# Swapping residues in an antibody against a YbaK domain protein

The target was the YbaK/aminoacyl-tRNA synthetase-associated domain-containing protein from the Microgenomates group.

Target sequence: MNPQTIKQYIKNKNLDVEFFEHRDIDALTTNGAVLATGAKPENILKVLLFIDNGGNKAIAVIQGSRKVDTKKIPGLKKPDLASPDQVKKFLNGQIGGLAPIALPDGIKKIIDKGILELDFVYGSGGSRYTSIKLNPKIILEQPNCMIMDIAKE

Starting antibody Fv, numbered sequentially along each chain: VH: QVQLVQSGAEVKKPGASVKVSCKASGYNSKYSSAHWVRQAPGQRLEWMGWILMIRDYERYSQKFQDRVTITRDTSTTTAYMELSSLRSEDTAVYYCALAFFTTDEYGLHIWGQGTMVTVSS VL: DIVMTQSPDSLAVSLGERATINCKSSQSLYKSDWNQIFLAWYQQKPGQPPNLLIYWASNRASGVPDRFSGSGSGTDFTLTISSLQAEDVAVYYCHQLLQEPLTFGGGTKVEIK

Backbone model:
């Protein structure tokens, strides 16, 4: 996953997704993404890979202002956040550069219910220096998605 | 407690349309998908489609895709199913049901009482 | 489309006895990336809408008595009522949620013998 693959995905599926670069602003953190986009923290998404000891995987998509409660992720037992090497291996991406679209079909995607209250959201464009703006519905059109309540209270 | 109340029974002629409403009441009912399922006399339950209660995002059974429209009103927590170009084989009880996002129970949790639609000349 | 086949069509069981309902799918309902079986069971009592009994093939929904249990894997599933009560007179449906259209079994009517 990189900016060129995200652009190609948007084009091939004719998606209503805005793509833009912010070369001088690293969007690794939610605060960095706020600076890069001008968006409120609740409109910023983060995309997280979780893996348990059995090798079971889940991709969580949640607002950057919230934290994932890993006990709420189905089919995983005491999962950990994936390391940089695992993110590269399984998603061909980098931490802070994972887009909420063009994710692997064969890994389950858990979409936090909170993002559905928003008219639009911002996510990575495939690097720490690119972003996309999209309607949350576009994320749900990917294979193996389920909407759940996975945020910490 | 969430409850679903559907609109009343309808008698229609072939070629007409019917619009059935399904009003959800109770805390957090907007965090759900509304499914429409029908049962013709002596037949099995047949899934027609679903819609998110909080956003316009809907999916249809391919069988019904050209005749069914599923809509919602988030402010009243109401789902609607409209079936057009009615035929006698569309005579059935039409159910709405909610699947909640706020639980790990993956299924149709709460069902409406059903709406009988009779199509006759 | 995934075809769901229930057996028997009807079942008469004495009060306090075990009732067993079978459901077979035309393809596996197990999805390895979810580590879950996409099958639910519903109870429809006379004159009432259906209610969720079992999700993920074997998990009881909230408020469902422990005499109800679901089991099975792959393509073969069972709903068991360990000690039939009078209020259990109903039609029972299996339902797959793996792929659209989300198809149902034909139903099994349970009566008191």
């Amino acid at each position: 996953m990189n900016p060129q693959t995200i652009k190609q995905y948007i084009k091939n599926k004719n998606l209503d997704v805005e793509f833009f670069e912010h070369r001088d602003i690293d969007a690794l953190t939610t605060n960095g993404a706020v600076l890069a986009t001008g968006a409120k923290p609740e409109n910023i998404l983060k995309v997280l890979l979780f893996i348990d000891n059995g090798g079971n995987k889940a991709i969580a998509v949640i607002q950057g202002s919230r934290k994932v409660d890993t006990k709420k992720i189905p089919g995983l037992k005491k999962p950990d956040l994936a390391s940089p090497d695992q993110v590269k291996k399984f998603l061909n991406g980098q931490i802070g550069g994972l887009a909420p679209i063009a994710l692997p079909d064969g890994i389950k995607k858990i979409i936090d219910k909170g993002i559905l209250e928003l008219d639009f959201v911002y996510g990575s464009g495939g690097s720490r220096y690119t972003s996309i703006k999209l309607n949350p519905k576009i994320i749900l059109e990917q294979p193996n998605c389920m909407i759940m309540d996975i945020a910490k209270e | 407690q969430v409850q679903l109340v559907q609109s009343g029974a309808e008698v229609k002629k072939p070629g007409a349309s019917v619009k059935v409403s399904c009003k959800a009441s109770g805390y957090n009912s907007k965090y759900s998908s509304a499914h429409w399922v029908r049962q013709a006399p002596g037949q099995r339950l047949e899934w027609m489609g679903w819609i998110l209660m909080i956003r316009d995002y809907e999916r249809y059974s391919q069988k019904f895709q050209d005749r069914v429209t599923i809509t919602r009103d988030t402010s009243t927590t109401t789902a609607y199913m409209e079936l057009s170009s009615l035929r006698s084989e569309d005579t059935a009880v039409y159910y709405c049901a909610l699947a909640f996002f706020t639980t790990d129970e993956y299924g149709l949790h709460i069902w409406g009482q059903g709406t009988m639609v009779t199509v006759s000349s | 489309d995934i075809v769901m086949t229930q057996s028997p069509d009807s079942l008469a069981v004495s009060l306090g006895e075990r009732a067993t309902i079978n459901c077979k799918s035309s393809q596996s309902l197990y999805k390895s990336d979810w580590n879950q079986i996409f099958l639910a069971w519903y109870q429809q009592k006379p004159g009432q809408p259906p209610n969720l009994l079992i999700y993920w093939a074997s998990n009881r929904a909230s408020g469902v008595p422990d005499r109800f249990s679901g089991s099975g894997s792959g393509t073969d599933f069972t709903l068991t009522i360990s000690s039939l009560q009078a209020e259990d007179v109903a039609v029972y449906y299996c339902h797959q949620l793996l792929q659209e259209p989300l198809t149902f079994g034909g139903g099994t009517k349970v009566e008191i013998k």

Every structure and outcome here was computed, and none was measured.

## Design 1: VL W34N

Modeling suggested that VL W34N greatly loosened binding compared with the starting antibody, the first reference. VL Trp34 had rested against target Pro74, Lys108, Ile110, Cys145 and Met146, and without it no reliable complex emerged. A small, polar asparagine probably could not cover that largely nonpolar patch.

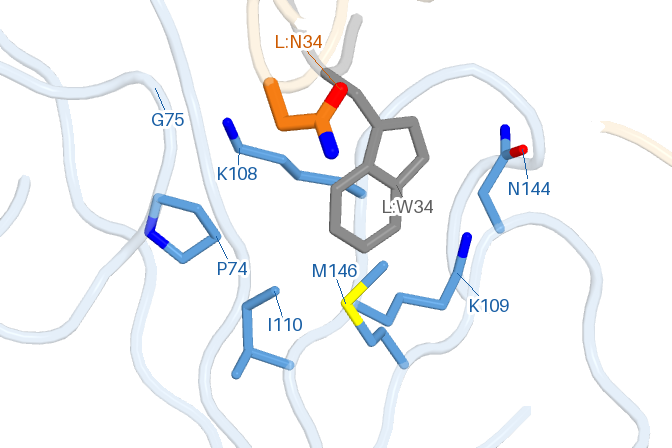
VL W34N overlaid on the earlier pose, with the old side chain gray, the new one orange, and target residues including Pro74, Ile110 and Met146 blue. Here and below, any dashes link polar atoms that lie close in one sampled model; a bond that most other predictions lack is treated as absent in the text.

## Design 2: VH Y57V/VL W56S

The VH Y57V/VL W56S variant lost much of its predicted affinity. VH Tyr57 had lain against target Lys137, Leu140 and Glu141, and VL Trp56 against target Met146. Removing both rings left the docking uncertain, and either loss could have been responsible.

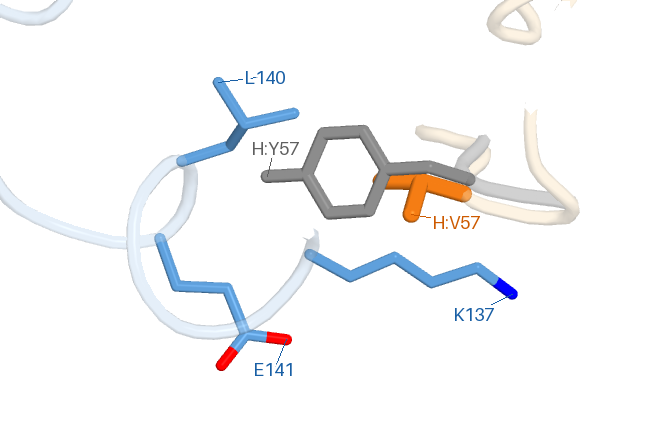
VH Y57V overlaid on the earlier pose beside target Lys137, Leu140 and Glu141.

## Design 3: VL N35E

VL N35E was evaluated for binding, and the prediction was strongly unfavorable. VL Asn35 had made no consistent target contact, so lost contacts did not explain why the variant could not be placed reliably. A new charge beside VL Trp34 may have disturbed CDR-L1.

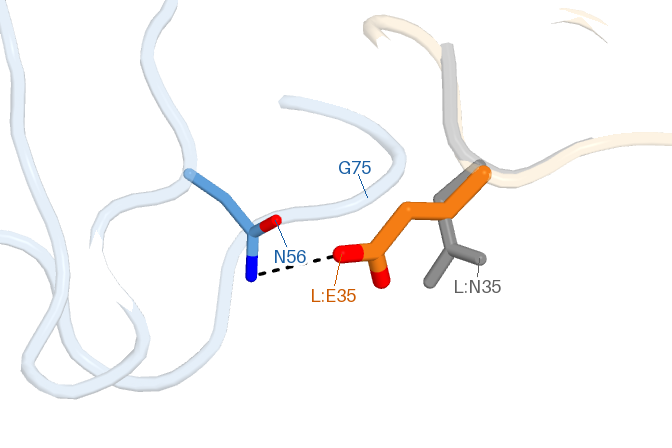
VL N35E near target Asn56 and Gly75.

## Design 4: VH H109Q/VL D33S

The modeled complex suggested that VH H109Q/VL D33S tightened binding, and this design became the reference. VL Asp33 had hydrogen-bonded to target Asn144, whereas serine only grazed target Lys57, Gly106, Lys108 and Asn144. VH position 109 made no lasting contact before or after. The contacts offered no clear explanation, and neither swap could be credited alone.

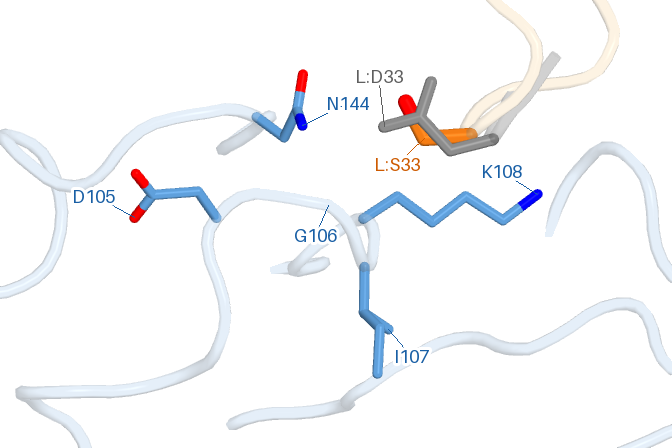
VL D33S near target Gly106, Lys108 and Asn144.

## Design 5: VH Y57L

The VH Y57L variant suffered a large drop in predicted affinity. In the reference, VH Tyr57 leaned on Leu140 and Glu141 in a target helix; with leucine, no dependable binding mode appeared. Hydrophobicity alone seemed insufficient, perhaps because a branched side chain cannot reproduce tyrosine's flat face and polar tip.

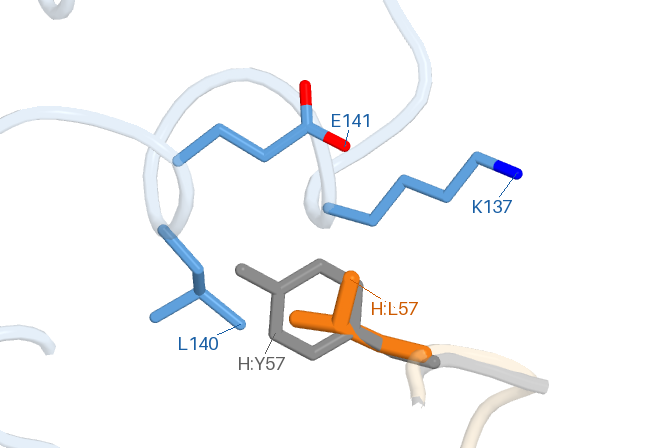
VH Y57L beside target Lys137, Leu140 and Glu141.

## Design 6: VH R55V/VL F38L

For VH R55V/VL F38L, the computed effect on binding was highly unfavorable. VH Arg55 had touched target Leu116, hydrogen-bonded to the backbone of Leu116, Glu117 and Leu118, and formed a salt bridge with Asp119. VL Phe38 had only brushed target Met146. The variant's placement was uncertain, and the two effects could not be separated.

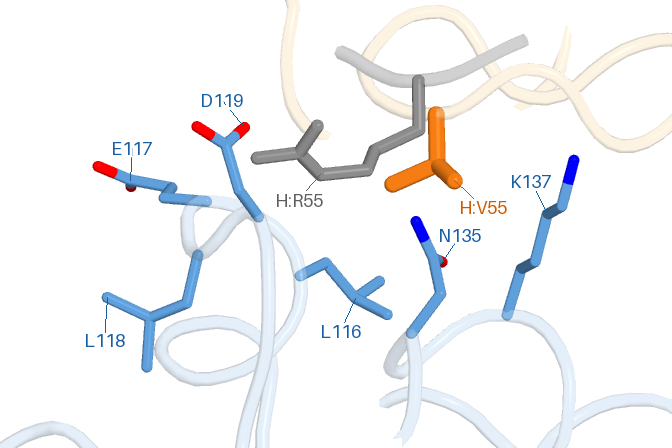
VH R55V near target Leu116, Glu117, Leu118 and Asp119.

## Design 7: VH R55M

The model indicated that VH R55M tightened binding, and the swap joined the reference. Methionine gave up arginine's hydrogen bonds and salt bridge, settling against target Leu116 and Lys137. A long, flexible, nonpolar chain plausibly suited the leucine and the lysine's hydrocarbon stem, while avoiding the cost of stripping water from a charged group.

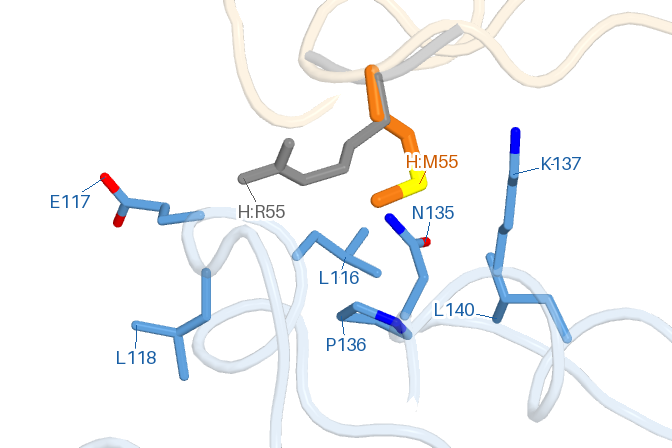
VH R55M among target residues including Leu116, Lys137 and Leu140.

## Design 8: VH Y57D/VL K31P

The VH Y57D/VL K31P variant was predicted to lose a great deal of affinity. VH Tyr57 had contacted target Leu140 and Glu141, and VL Lys31 had hydrogen-bonded to target Asn144. No convincing complex remained. Aspartate may have repelled target Glu141, or proline, which cannot donate a hydrogen bond, may have distorted CDR-L1.

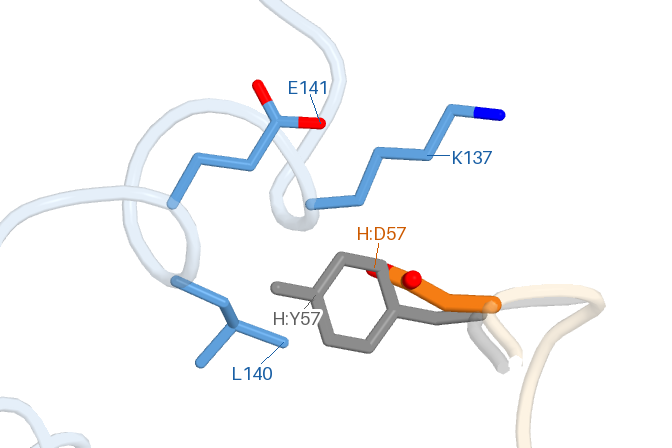
VH Y57D overlaid on the earlier pose beside target Lys137, Leu140 and Glu141.

## Design 9: VH I54L/F101A

The binding prediction for VH I54L/F101A was sharply unfavorable. VH Ile54 had met target Leu116 and Glu117. VH Phe101 had nestled against target Lys113, Leu116 and Ile147, with a backbone-to-backbone hydrogen bond to Asp149. Alanine could have left a gap, but uncertain docking and the second swap kept the cause open.

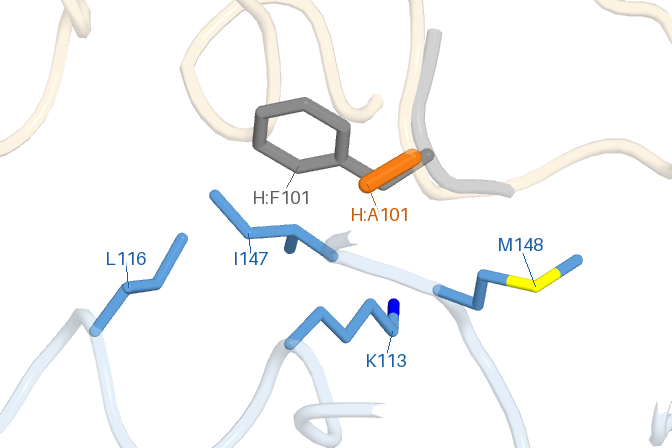
VH F101A near target Lys113, Leu116, Ile147 and Met148.

## Design 10: VH I54F/D56T

Modeling suggested that VH I54F/D56T made binding much looser than in the reference. VH Ile54 had fitted against target Leu116 and Glu117, while VH Asp56 had just reached target Lys137. The variant had no trustworthy pose. Phenylalanine may have crowded the site, or threonine may have reshaped CDR-H2.

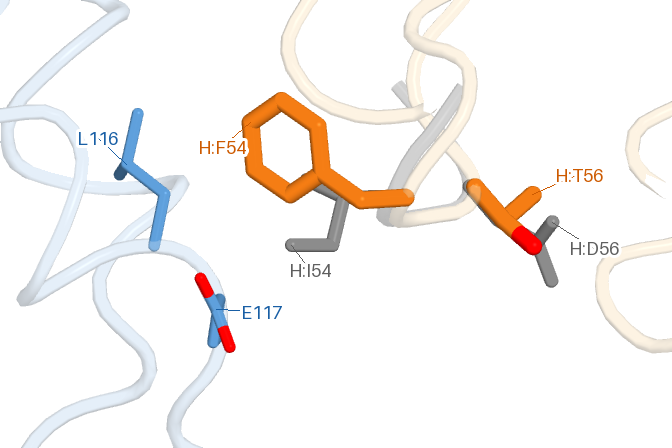
VH I54F/D56T beside target Leu116 and Glu117.

## Design 11: VH Y57H/F101N

The VH Y57H/F101N variant's computed affinity fell steeply. VH Tyr57 had covered target Leu140 and Glu141, and VH Phe101 had covered target Lys113, Leu116 and Ile147. No reliable arrangement replaced these contacts. The smaller, more polar side chains probably offered poorer packing, though their separate costs were unknown.

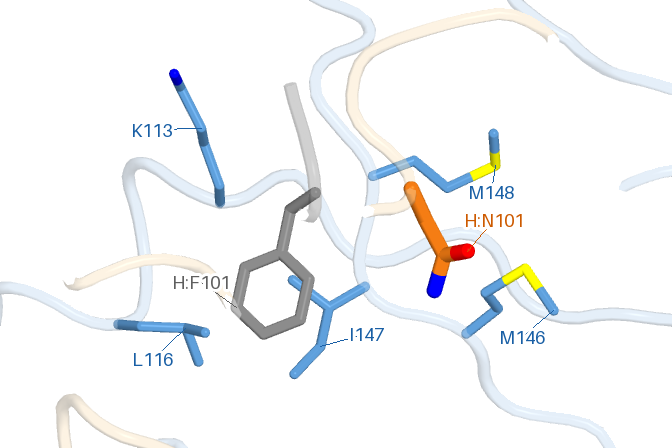
VH F101N near target Lys113, Leu116 and Ile147.

## Design 12: VH K30N

VH K30N was assessed, and its predicted effect on binding was strongly unfavorable. VH Lys30 had formed a salt bridge with target Glu117, whereas the shorter, neutral asparagine made no persistent contact. Because this swap came alone, it pointed to that charge pair as important.

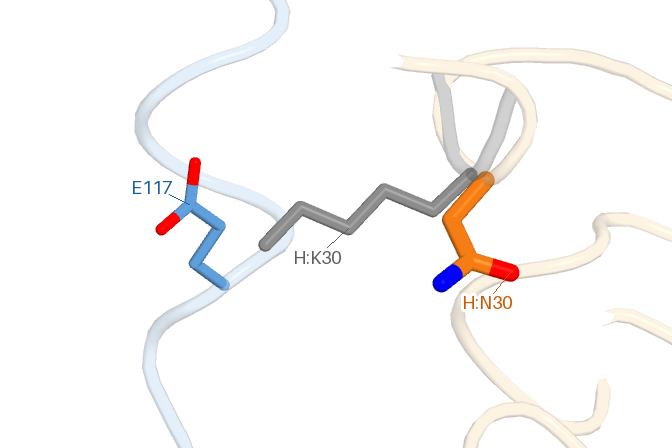
VH K30N beside target Glu117.

## Design 13: VH D56N/Y106F

The modeled complex suggested that VH D56N/Y106F left binding about the same, so neither swap was kept. VH Asn56 lost aspartate's faint contact with target Lys137, VH Phe106 still lay against target Met146, and VL Trp34 gained contact with target Met148. The tyrosine hydroxyl appeared dispensable, at least in this pairing.

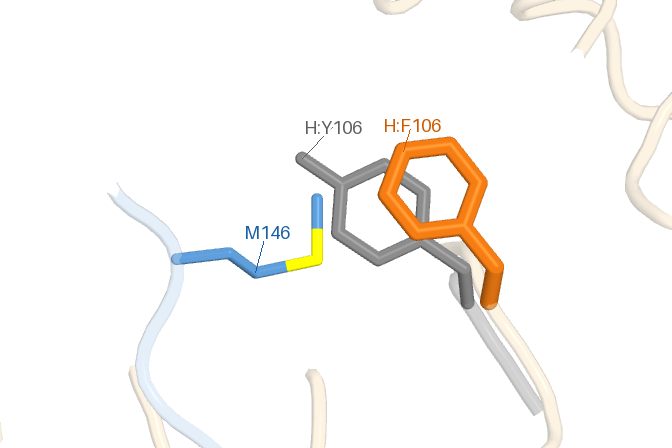
VH Y106F beside target Met146.

## Design 14: VH L52I/VL A57G

The VH L52I/VL A57G variant gained predicted affinity and became the reference. VH Ile52 touched target Ile147 as leucine had, and VL position 57 still had no regular target contact. Meanwhile, VH Met55 now reached target Leu140. Subtle repacking of CDR-H2 might explain the gain, but either swap could have contributed.

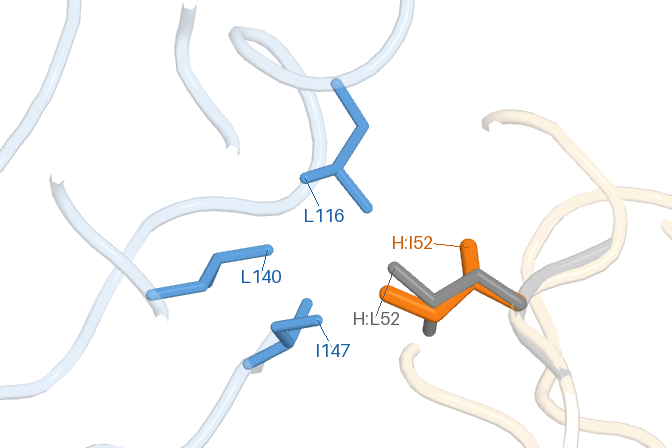
VH L52I near target Leu116, Leu140 and Ile147.

## Design 15: VH F100L

For VH F100L, the binding prediction was neutral, and the reference stood. Neither side chain consistently engaged the target. Contacts from VH Ile54 to target Glu117 and from VH Tyr57 to target Leu140 disappeared, suggesting that the interface could absorb small shifts.

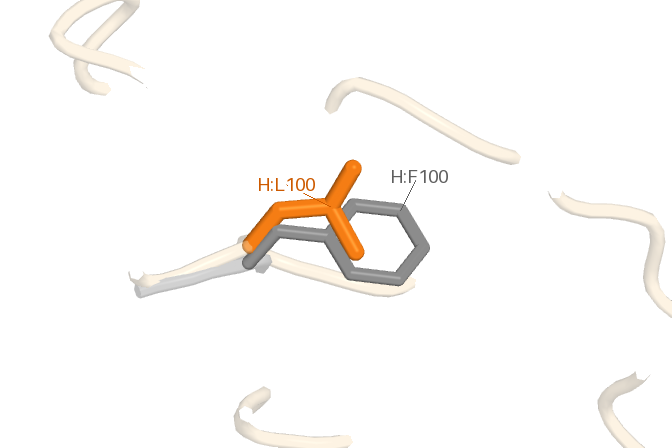
VH F100L, with no target residue close enough to draw.

## Design 16: VH Y31A/D56E

The model indicated that VH Y31A/D56E loosened binding. VH Ala31 still touched target Lys113 but lost tyrosine's packing and hydrogen bond with target Glu117, and the VH Lys30 salt bridge went too. VH Glu56 lacked the backbone hydrogen bond to target Lys137 that aspartate made in this reference. Losses on either side could have mattered.

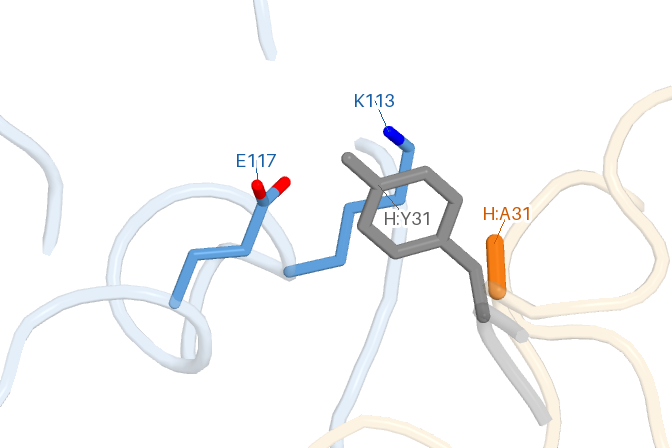
VH Y31A beside target Lys113 and Glu117.

## Design 17: VH A99I

The VH A99I variant roughly kept its predicted affinity and was not carried forward. Neither alanine nor isoleucine made sustained target contact, so the extra bulk was apparently accommodated without helping.

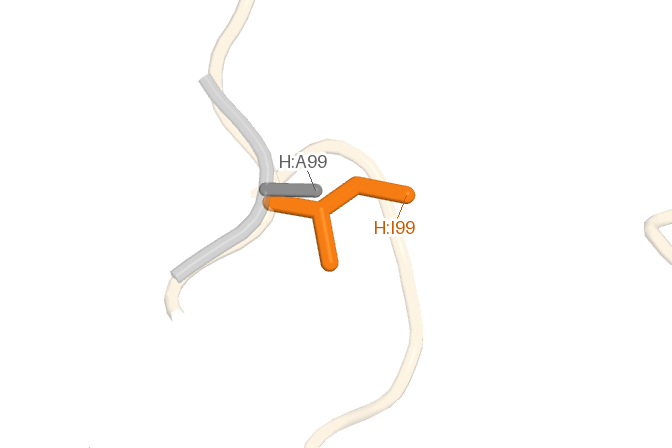
VH A99I, with no target residue near enough to show.

## The final antibody: VH L52I/R55M/H109Q and VL D33S/A57G

Design 14 was the best overall, with far better predicted binding than the starting antibody and a confidently modeled interface.

Final sequence: VH: QVQLVQSGAEVKKPGASVKVSCKASGYNSKYSSAHWVRQAPGQRLEWMGWIIMIMDYERYSQKFQDRVTITRDTSTTTAYMELSSLRSEDTAVYYCALAFFTTDEYGLQIWGQGTMVTVSS VL: DIVMTQSPDSLAVSLGERATINCKSSQSLYKSSWNQIFLAWYQQKPGQPPNLLIYWGSNRASGVPDRFSGSGSGTDFTLTISSLQAEDVAVYYCHQLLQEPLTFGGGTKVEIK

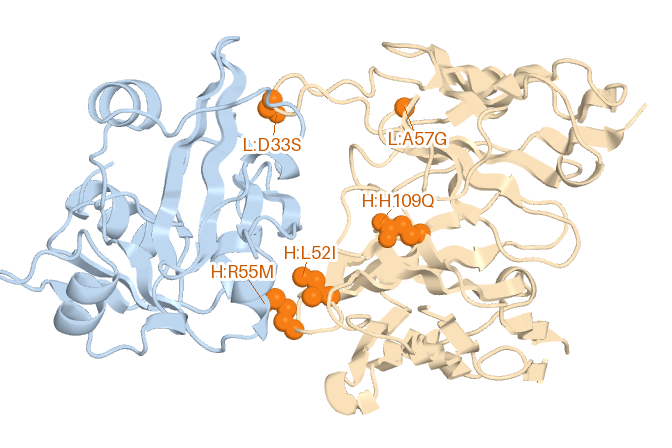
The final complex, with the target pale blue, the antibody pale orange and the side chains changed from the start as orange spheres.

## What this target wants

The predictions favored nonpolar coverage of target Leu116, Leu140 and Ile147. VH supplied it with branched Ile52 and Ile54, flexible Met55, and aromatic Tyr57 and Phe101. At VH position 55, methionine outperformed arginine despite making none of its polar bonds.

They also favored a large aromatic at VL position 34, where tryptophan spanned target Pro74, Lys108, Ile110 and Met146. VL Trp56 and VH Tyr106 added rings around that methionine, and phenylalanine seemed acceptable at the latter position.

The preferred polar contacts centered on two target residues. Target Glu117 paired with positively charged VH Lys30 and hydrogen-bonded to VH Tyr31. Target Asn144 hydrogen-bonded to VL Lys31, Ser33 and Trp34 in the final model.

The clearest things to avoid came from single swaps: asparagine in place of VL Trp34 or VH Lys30, leucine in place of VH Tyr57, and glutamate at VL position 35. The predictions also discouraged changing VH Tyr31, Ile54 or Phe101, although that evidence came only from paired swaps.